# Interface mutations in a minibinder against zinc finger CCCH domain-containing protein 7B-like

The binder covers a mostly helical surface of zinc finger CCCH domain-containing protein 7B-like, from Euteleosteomorpha, where aliphatic and aromatic side chains lie among polar and charged ones. All structures and outcomes here are computed rather than measured, so each statement about binding is a prediction drawn from a modelled interface.

Target sequence: MDPARQKRQEEITKALTFIQSSLAYPEPDGYQDFLTKLVCNLLDEGNAFFRDEDWEQAVRQFSEALNVSSYAEAEEIQIPEVLLESLYVNRAAAHHSKGEYERGVKDCDQALTVCKESRRALFRKALCLKELQKYKEAYNCTTDCLLINRLDQQVNELAQELAVHLKLKNRKPYVASKVG

Starting binder, 73 residues: MDNKELLDLYRKLRDVLKEAQSDPDISRDDVVDMLREVLNSASKETRDRFFSILGLDSVSKDEFIEDLADAVF

Backbone model:
């Protein structure tokens, strides 16, 4: 059998096994698995729209995924925090691309409620705050990011840019060792 | 809300399997008929999306029904 055809058949078998298990085990675990798969699908669709630079449709798909998560929570079913973090951060990125920076900050704050040490949320929040000209708040976000990973080059570059706006002398975001 | 029809379809399928598991008088042929009725009662758009999110686009409705019935019996 052709390797590509065999891989496709194995994926179909796995999918059938998944839905059989989900439906035949009527406990919350089966329903939670289905809801989680639905949220993952909506996240993937939102990401596809984001890659196509269709920011409005990306926001709509991420919002639909969060609506499903709210339904799940109302039924005491928890969607994995990693997915919730991704939904909020990715919706914030789409809002940022639309110029909706305050909405981006709100979504980053929701991501931080779910995952307090989210580098992705802190960095995106700093980018949104920079566009709102809230340079001190943005800078504080970058220092929080650097507590997570002091060698984060993107965050260090943003922190240096923000320091110029704040006219900060002798302040150094961590730049551990510049090889050049 | 936008996904209410998908969730309703899931619940109806689950309820058929639950009933079959708890009632020894329900045969495999009964389950096949009940699953077909549930799928037929959903809109084509809802069925197509349900199969799509599960990665079952290439699986026919009848194949899906038989596979689910096999899971119970």
């Amino acid at each position: 059998m052709d390797p590509a055809r065999q891989k496709r058949q194995e994926e179909i078998t796995k999918a059938l096994t998944f839905i059989q298990s989900s439906l035949a085990y009527p406990e919350p675990d089966g329903y939670q698995d289905f809801l989680t798969k639905l949220v993952c699908n909506l996240l993937d669709e939102g990401n596809a729209f984001f890659r196509d630079e269709d920011w409005e449709q990306a926001v709509r798909q991420f919002s639909e995924a969060l609506n499903v998560s709210s339904y799940a929570e109302a039924e005491e079913i928890q969607i994995p925090e990693v997915l919730l973090e991704s939904l909020y951060v990715n919706r914030a990125a789409a809002h940022h691309s639309k110029g909706e920076y305050e909405r981006g900050v709100k979504d980053c704050d929701q991501a931080l409620t779910v995952c307090k040490e989210s580098r992705r949320a802190l960095f995106r929040k700093a980018l949104c705050l920079k566009e709102l000209q809230k340079y001190k708040e943005a800078y504080n976000c970058t220092t929080d990011c650097l507590l997570i990973n002091r060698l984060d080059q993107q965050v260090n570059e943003l922190a240096q840019e923000l320091a110029v706006h704040l006219k900060l002398k002798n302040r150094k975001p961590y730049v551990a060792s510049k090889v050049g | 809300m936008d996904n209410k029809e998908l969730l309703d379809l899931y619940r109806k399928l689950r309820d058929v399997l639950k009933e079959a598991q708890s009632d020894p008088d329900i045969s495999r042929d009964d389950v096949v008929d009940m699953l077909r009725e549930v799928l037929n009662s959903a809109s084509k758009e809802t069925r197509d999306r349900f199969f799509s999110i599960l990665g079952l686009d290439s699986v026919s409705k009848d194949e899906f029904i038989e596979d689910l019935a096999d899971a119970v019996f």

The binder initially meets the target through helices 1, 3 and 4 and the loop after helix 3. Mutations always refer to the binder, and each design is made from, and compared with, the best design so far.

## 1. R11A/L56I/F64L

R11A/L56I/F64L is predicted to bind far worse than the starting design. Alanine cannot reproduce the hydrogen bond to target Y31 or the salt bridge to target E75 made by binder R11. The other mutations reshape side chains lying against target A15, L16 and I19. No reliable pose emerges, and the individual effects cannot be separated.

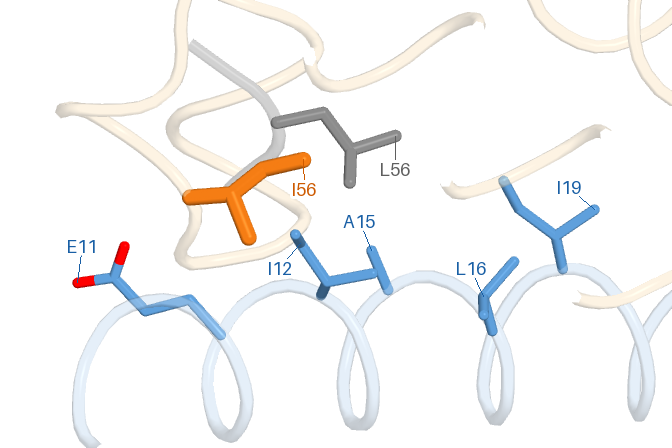
L56I near target E11, I12, A15, L16 and I19, with the old side chain gray, the new one orange and target residues blue. In every panel, a dashed line is a polar contact in that particular model; only those that persist from model to model count as bonds in the text.

## 2. I53Q

With I53Q alone, computed binding goes down sharply. In the starting design, this helix 3 isoleucine rests against target L38 and N41. The variant cannot be placed with confidence, which suggests that the site favors a compact hydrophobic side chain over a longer, polar amide.

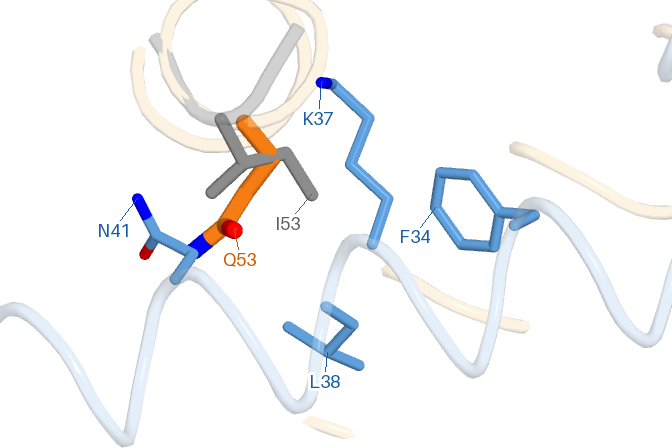
I53Q, laid onto the earlier pose, beside target F34, K37, L38 and N41.

## 3. N3I/R11K/L56V

N3I/R11K/L56V comes out ahead in the prediction and becomes the best design so far. On helix 1, binder I3 extends the asparagine's contact with target V68 to E64 and N67. Binder K11 retains the salt bridge to target E75 and leans on Y31 without the former hydrogen bond, while binder V56 only grazes target I12 and A15. Added nonpolar surface at position 3 may help, but no mutation is isolated.

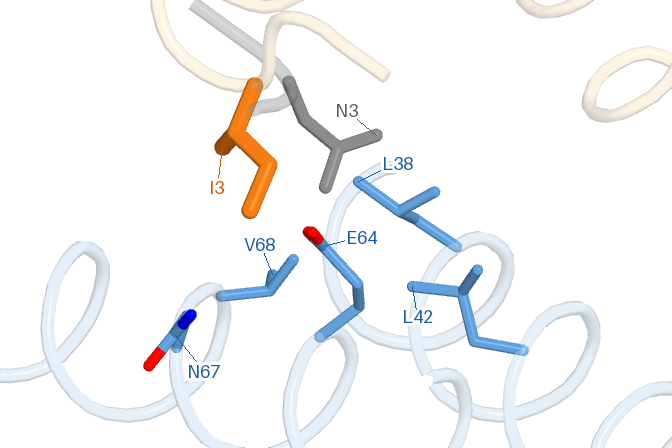
N3I among target L38, L42, E64, N67 and V68.

## 4. Y10N/L17K/S52F

Predicted affinity is much lower for Y10N/L17K/S52F. Asparagine removes the binder Y10 side chain, which touches target L23, Y31 and F34 and hydrogen bonds to S22. Lysine puts a charge where binder L17 meets target L23, and phenylalanine adds bulk near target N41. Any of these could matter, and there is no dependable pose to distinguish them.

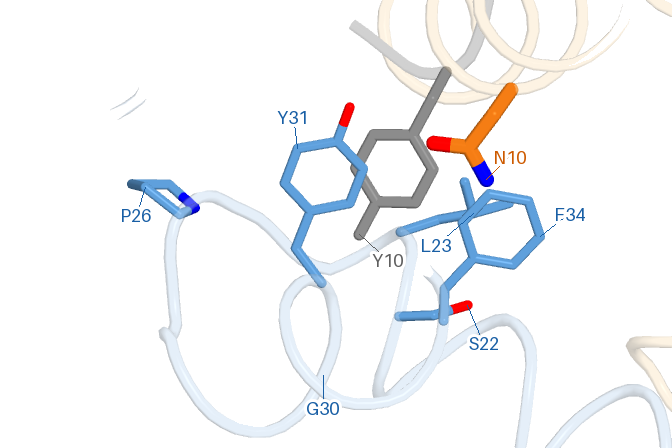
Y10N with target S22, L23, P26, G30, Y31 and F34.

## 5. R49L/L54V/A71V

R49L/L54V/A71V comes out behind design 3 in the prediction. On helix 3, R49L gives up a hydrogen bond to target N41 and a salt bridge to E45, while L54V trades target I19 for F18 and keeps F34. On helix 4, A71V adds target L16 to its Q20 contact. The lost polar interactions may outweigh that gain.

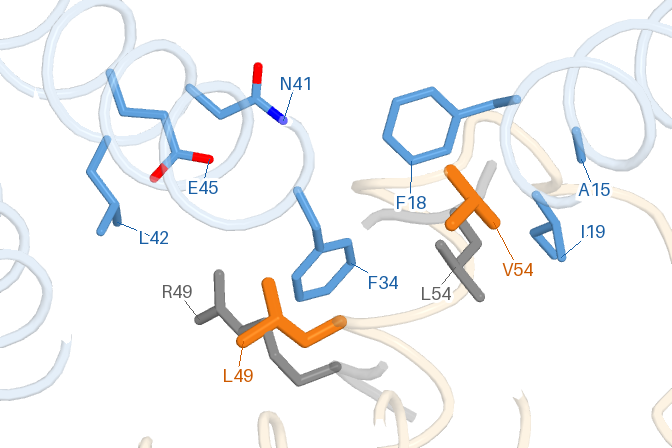
L54V and R49L with target F18, I19, F34, N41 and E45.

## 6. K4W/I53Y/S58L

K4W/I53Y/S58L is predicted to bind much worse, and its placement is uncertain. Beforehand, binder K4 only brushes target Y71 and binder S58 has no lasting contact, whereas binder I53 nestles against target F34, K37 and L38. Tyrosine may be too large there, although the other mutations could also contribute.

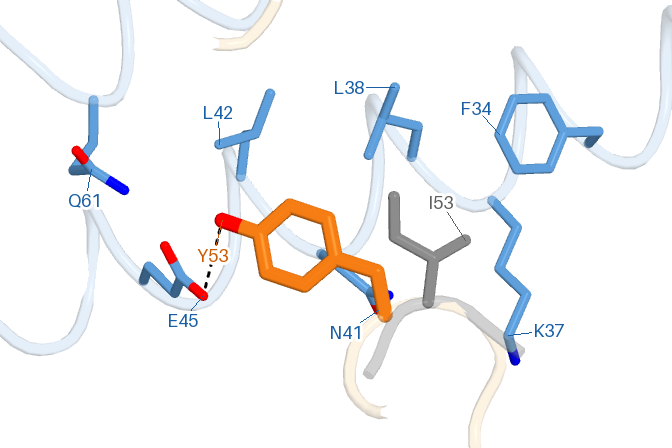
I53Y near target F34, K37, L38 and N41.

## 7. L6D/L54M/F64W

Computed binding goes down steeply with L6D/L54M/F64W. Aspartate brings a charge to where binder L6 covers target F34 and L38, a plausible penalty on a nonpolar patch. Methionine replaces the leucine against target I19 and F34, and tryptophan enlarges a helix 4 residue with no consistent target contact. Without a trustworthy pose, the cause stays open.

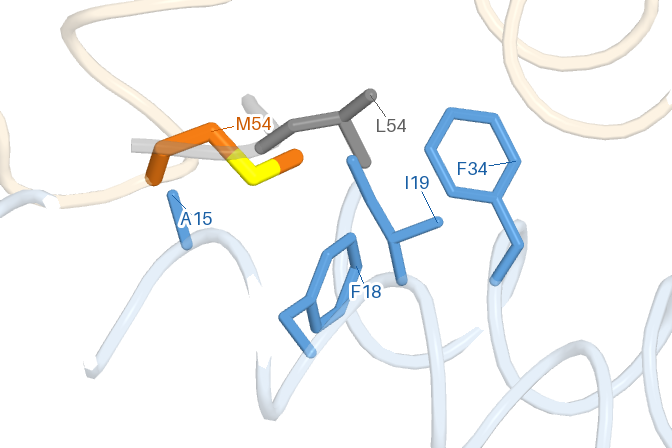
L54M beside target A15, F18, I19 and F34.

## 8. M1R

For M1R, predicted affinity is lower. The binder's N-terminal methionine lies on target L38 and L42, whereas arginine finds no stable partner, and binder L6 also loses target F34. Even this terminal residue appears to contribute, probably by covering leucines that offer nothing to a charged group.

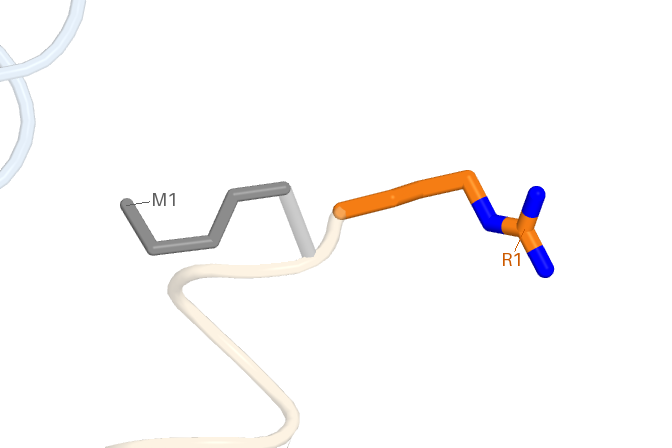
M1R, with the old binder laid onto the new pose and no target residue close enough to draw.

## 9. L6F/L17V/F50Y

L6F/L17V/F50Y comes out far behind in the prediction. Each mutated residue keeps its target partners: F34 and L38 for position 6, L23 for position 17, and F34 for position 50. Binder Y10 loses a hydrogen bond to the target G30 backbone, but binder M1 gains one to target E64. The contacts do not explain so large a drop.

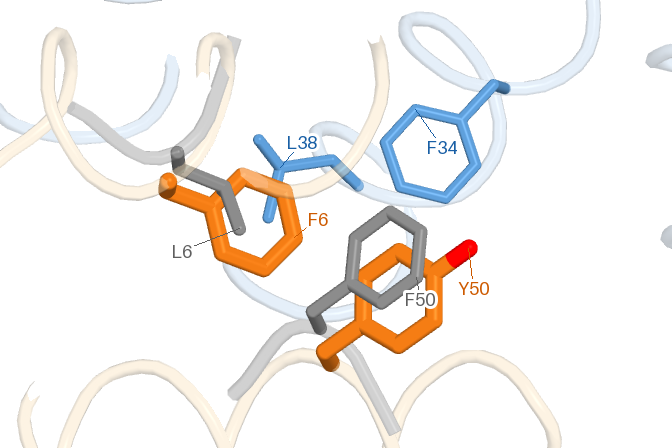
L6F and F50Y against target F34 and L38.

## 10. L6I/L7M/K11W

L6I/L7M/K11W is predicted to bind worse than design 3. Along helix 1, binder M7 adds target Y31 and F34 to the leucine's contacts with L35 and Y71. However, binder I6 loses target L38, and binder W11 stays on target Y31 but cannot form the E75 salt bridge. These losses may offset the wider reach of methionine.

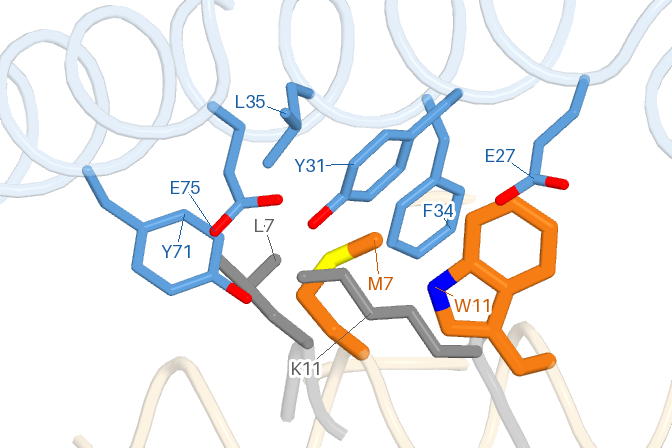
L7M and K11W with target E27, Y31, F34, L35, Y71 and E75.

## 11. L13R/K18M/L54A

With L13R/K18M/L54A, computed binding goes down and the binder shifts on the target. Binder R13 leaves target L23 for F18 and S22, hydrogen bonding to S22 and the Y25 backbone. K18M loses target P26, and L54A loses target I19 and F34. The new polar contacts apparently fail to compensate for the lost hydrophobic ones.

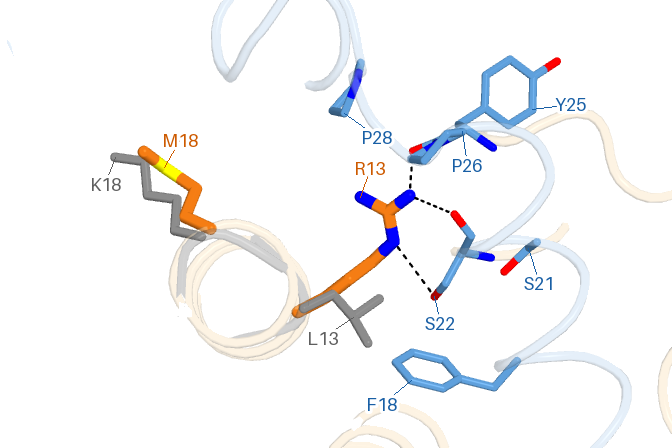
L13R and K18M near target F18, S22, Y25 and P26, with the old binder laid onto the new pose.

## 12. L7M/K18F/L54T

Predicted affinity is lower with L7M/K18F/L54T. Binder M7 gains target Y31 and F34 but leaves L35, and K18F gives up target P26. The smaller, more polar binder T54 touches target A15 instead of I19 and F34. The salt bridge from binder K11 to target E75 also disappears, so several losses may share responsibility.

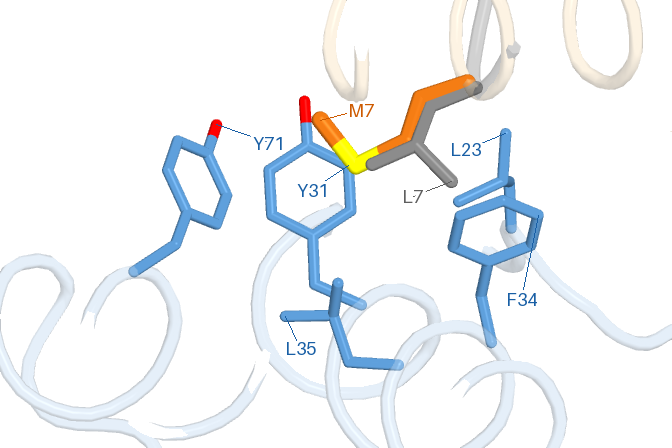
L7M with target L23, Y31, F34, L35 and Y71, with the old binder laid onto the new pose.

## 13. L7F

With L7F, computed binding goes up, and this replaces design 3 as the best design so far. Phenylalanine keeps target L35 and Y71 and also reaches Y31 and F34. A broad, flat ring probably fills this aromatic pocket better than leucine does. The gain comes even though binder K11 loses its salt bridge to target E75, suggesting that this pairing is dispensable.

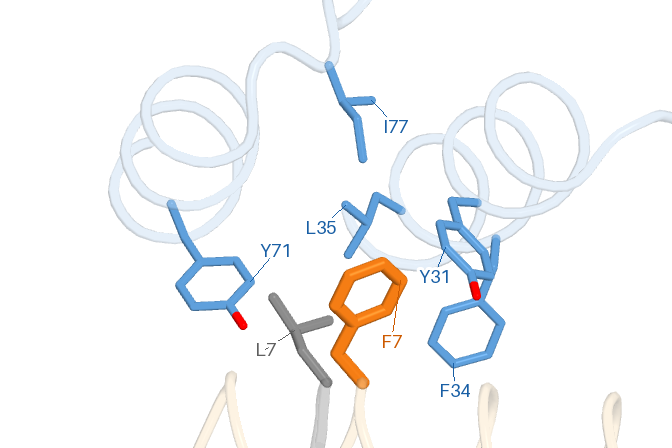
L7F among target Y31, F34, L35, Y71 and I77.

## 14. F7I

F7I is predicted to bind far worse than design 13. Isoleucine still meets target Y31, L35 and Y71 but misses F34. Nearby, binder M1 loses target L38 and E64, and binder I3 loses target Y71. Hydrophobicity alone seems insufficient, and a smaller, β-branched side chain may seat the start of helix 1 less well.

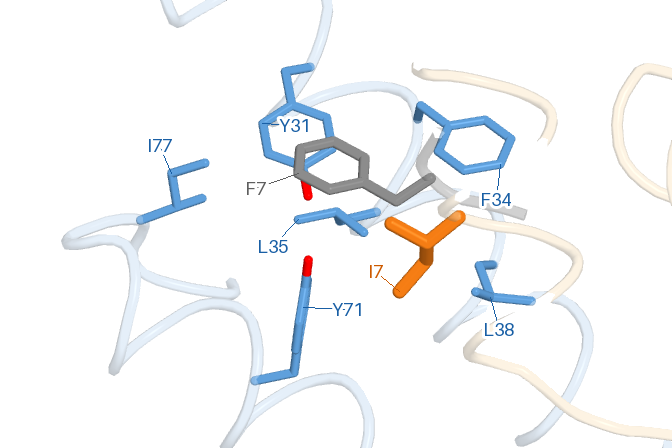
F7I among target Y31, F34, L35, L38, Y71 and I77.

## 15. F7N

F7N comes out far behind in the prediction. Of the ring's target partners, asparagine retains only Y31. Binder R14 gains a salt bridge to target E27 but loses hydrogen bonds to the target backbone at S22 and Y25. A small polar amide probably leaves the pocket underfilled.

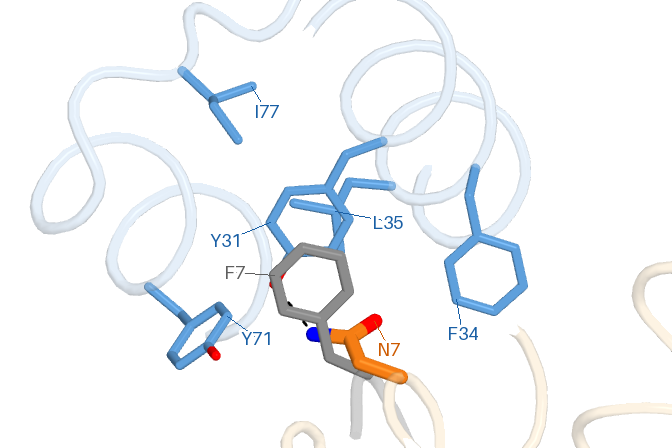
F7N with target Y31, F34, L35, Y71 and I77.

## 16. S52K/I53V/V59S

Predicted affinity is higher for S52K/I53V/V59S, and all three mutations are carried forward. Binder K52 exchanges serine's hydrogen bonds to target N41 for close contact with it and a salt bridge to target E45. Binder V53 keeps target F34, K37 and L38 but leaves N41. In the loop, binder S59 hydrogen bonds to target R8, where valine lay against R8 and I12. Better polar matching may explain the gain, though the mutations are tested only together.

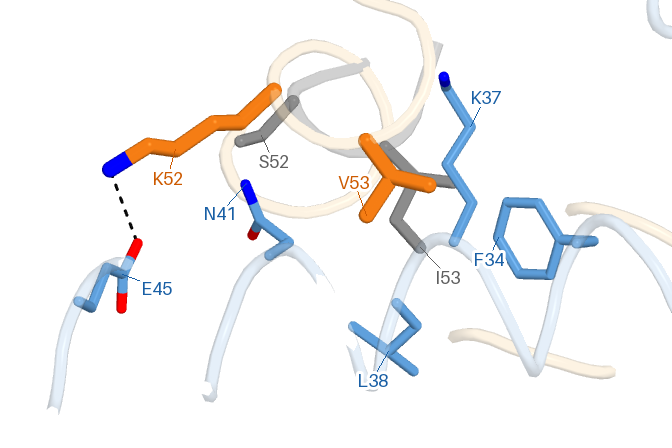
I53V and S52K with target F34, K37, L38, N41 and E45.

## 17. L6K/Y10K/L13H

L6K/Y10K/L13H is predicted to bind far worse than design 16, and no credible pose is found. Binder L6, Y10 and L13 together cover target F18, I19, Y31, F34 and L38, and the tyrosine hydrogen bonds to target S22. Charged or polar replacements are probably costly to bury on this largely nonpolar surface.

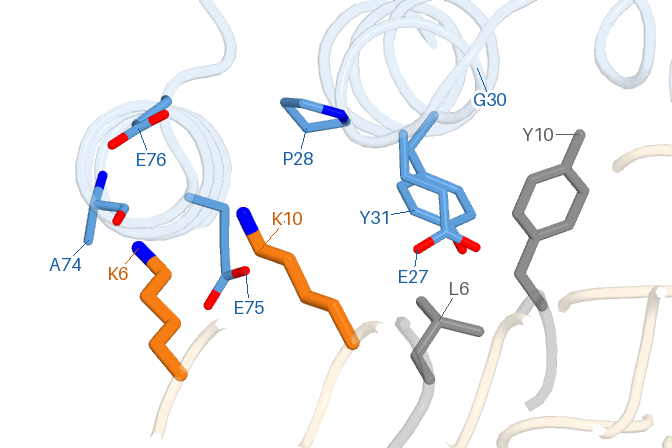
Y10K and L6K, laid onto the earlier pose, with target E27, G30, Y31 and E75.

## What the predictions favor

The best design overall is design 16, which carries N3I/L7F/R11K/S52K/I53V/L56V/V59S and is predicted to bind far better than the start, with a confidently modelled interface.

Final sequence: MDIKELFDLYKKLRDVLKEAQSDPDISRDDVVDMLREVLNSASKETRDRFFKVLGVDSSSKDEFIEDLADAVF

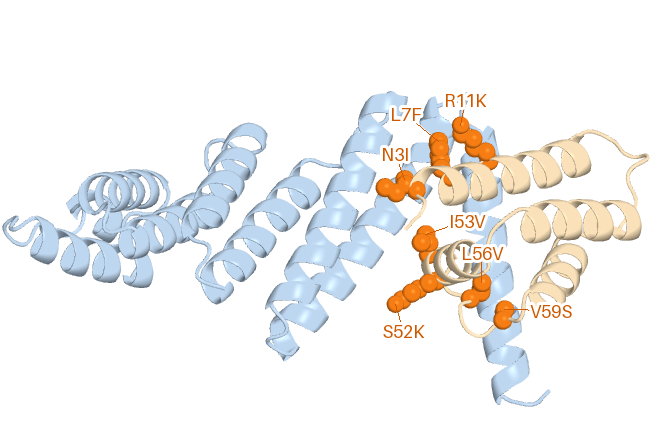
The final complex, with the target pale blue, the binder pale orange and side chains that differ from the start as orange spheres.

The predictions favor a hydrophobic face on binder helix 1. The clearest preference is phenylalanine at position 7, which finally sits against target Y31, L35, Y71 and E75. Methionine is preferred to arginine at position 1, over target L38 and L42. Binder I3, L6 and Y10 extend this face, although the evidence for them comes from combined mutations.

On helix 3, the predictions favor isoleucine or valine at position 53, against target F34, K37 and L38. Leucine appears suitable at position 54, though it is never varied alone. Around this core, the favored design pairs binder R49 and K52 with target E45, and binder S59 and D67 with target R8.

The predictions argue against smaller side chains at position 7, glutamine at position 53 and, less directly, bulky rings at 53 or charges at positions 6 and 10. They favor keeping the core closely fitted and largely nonpolar, with charged groups at the rim where the target offers a partner.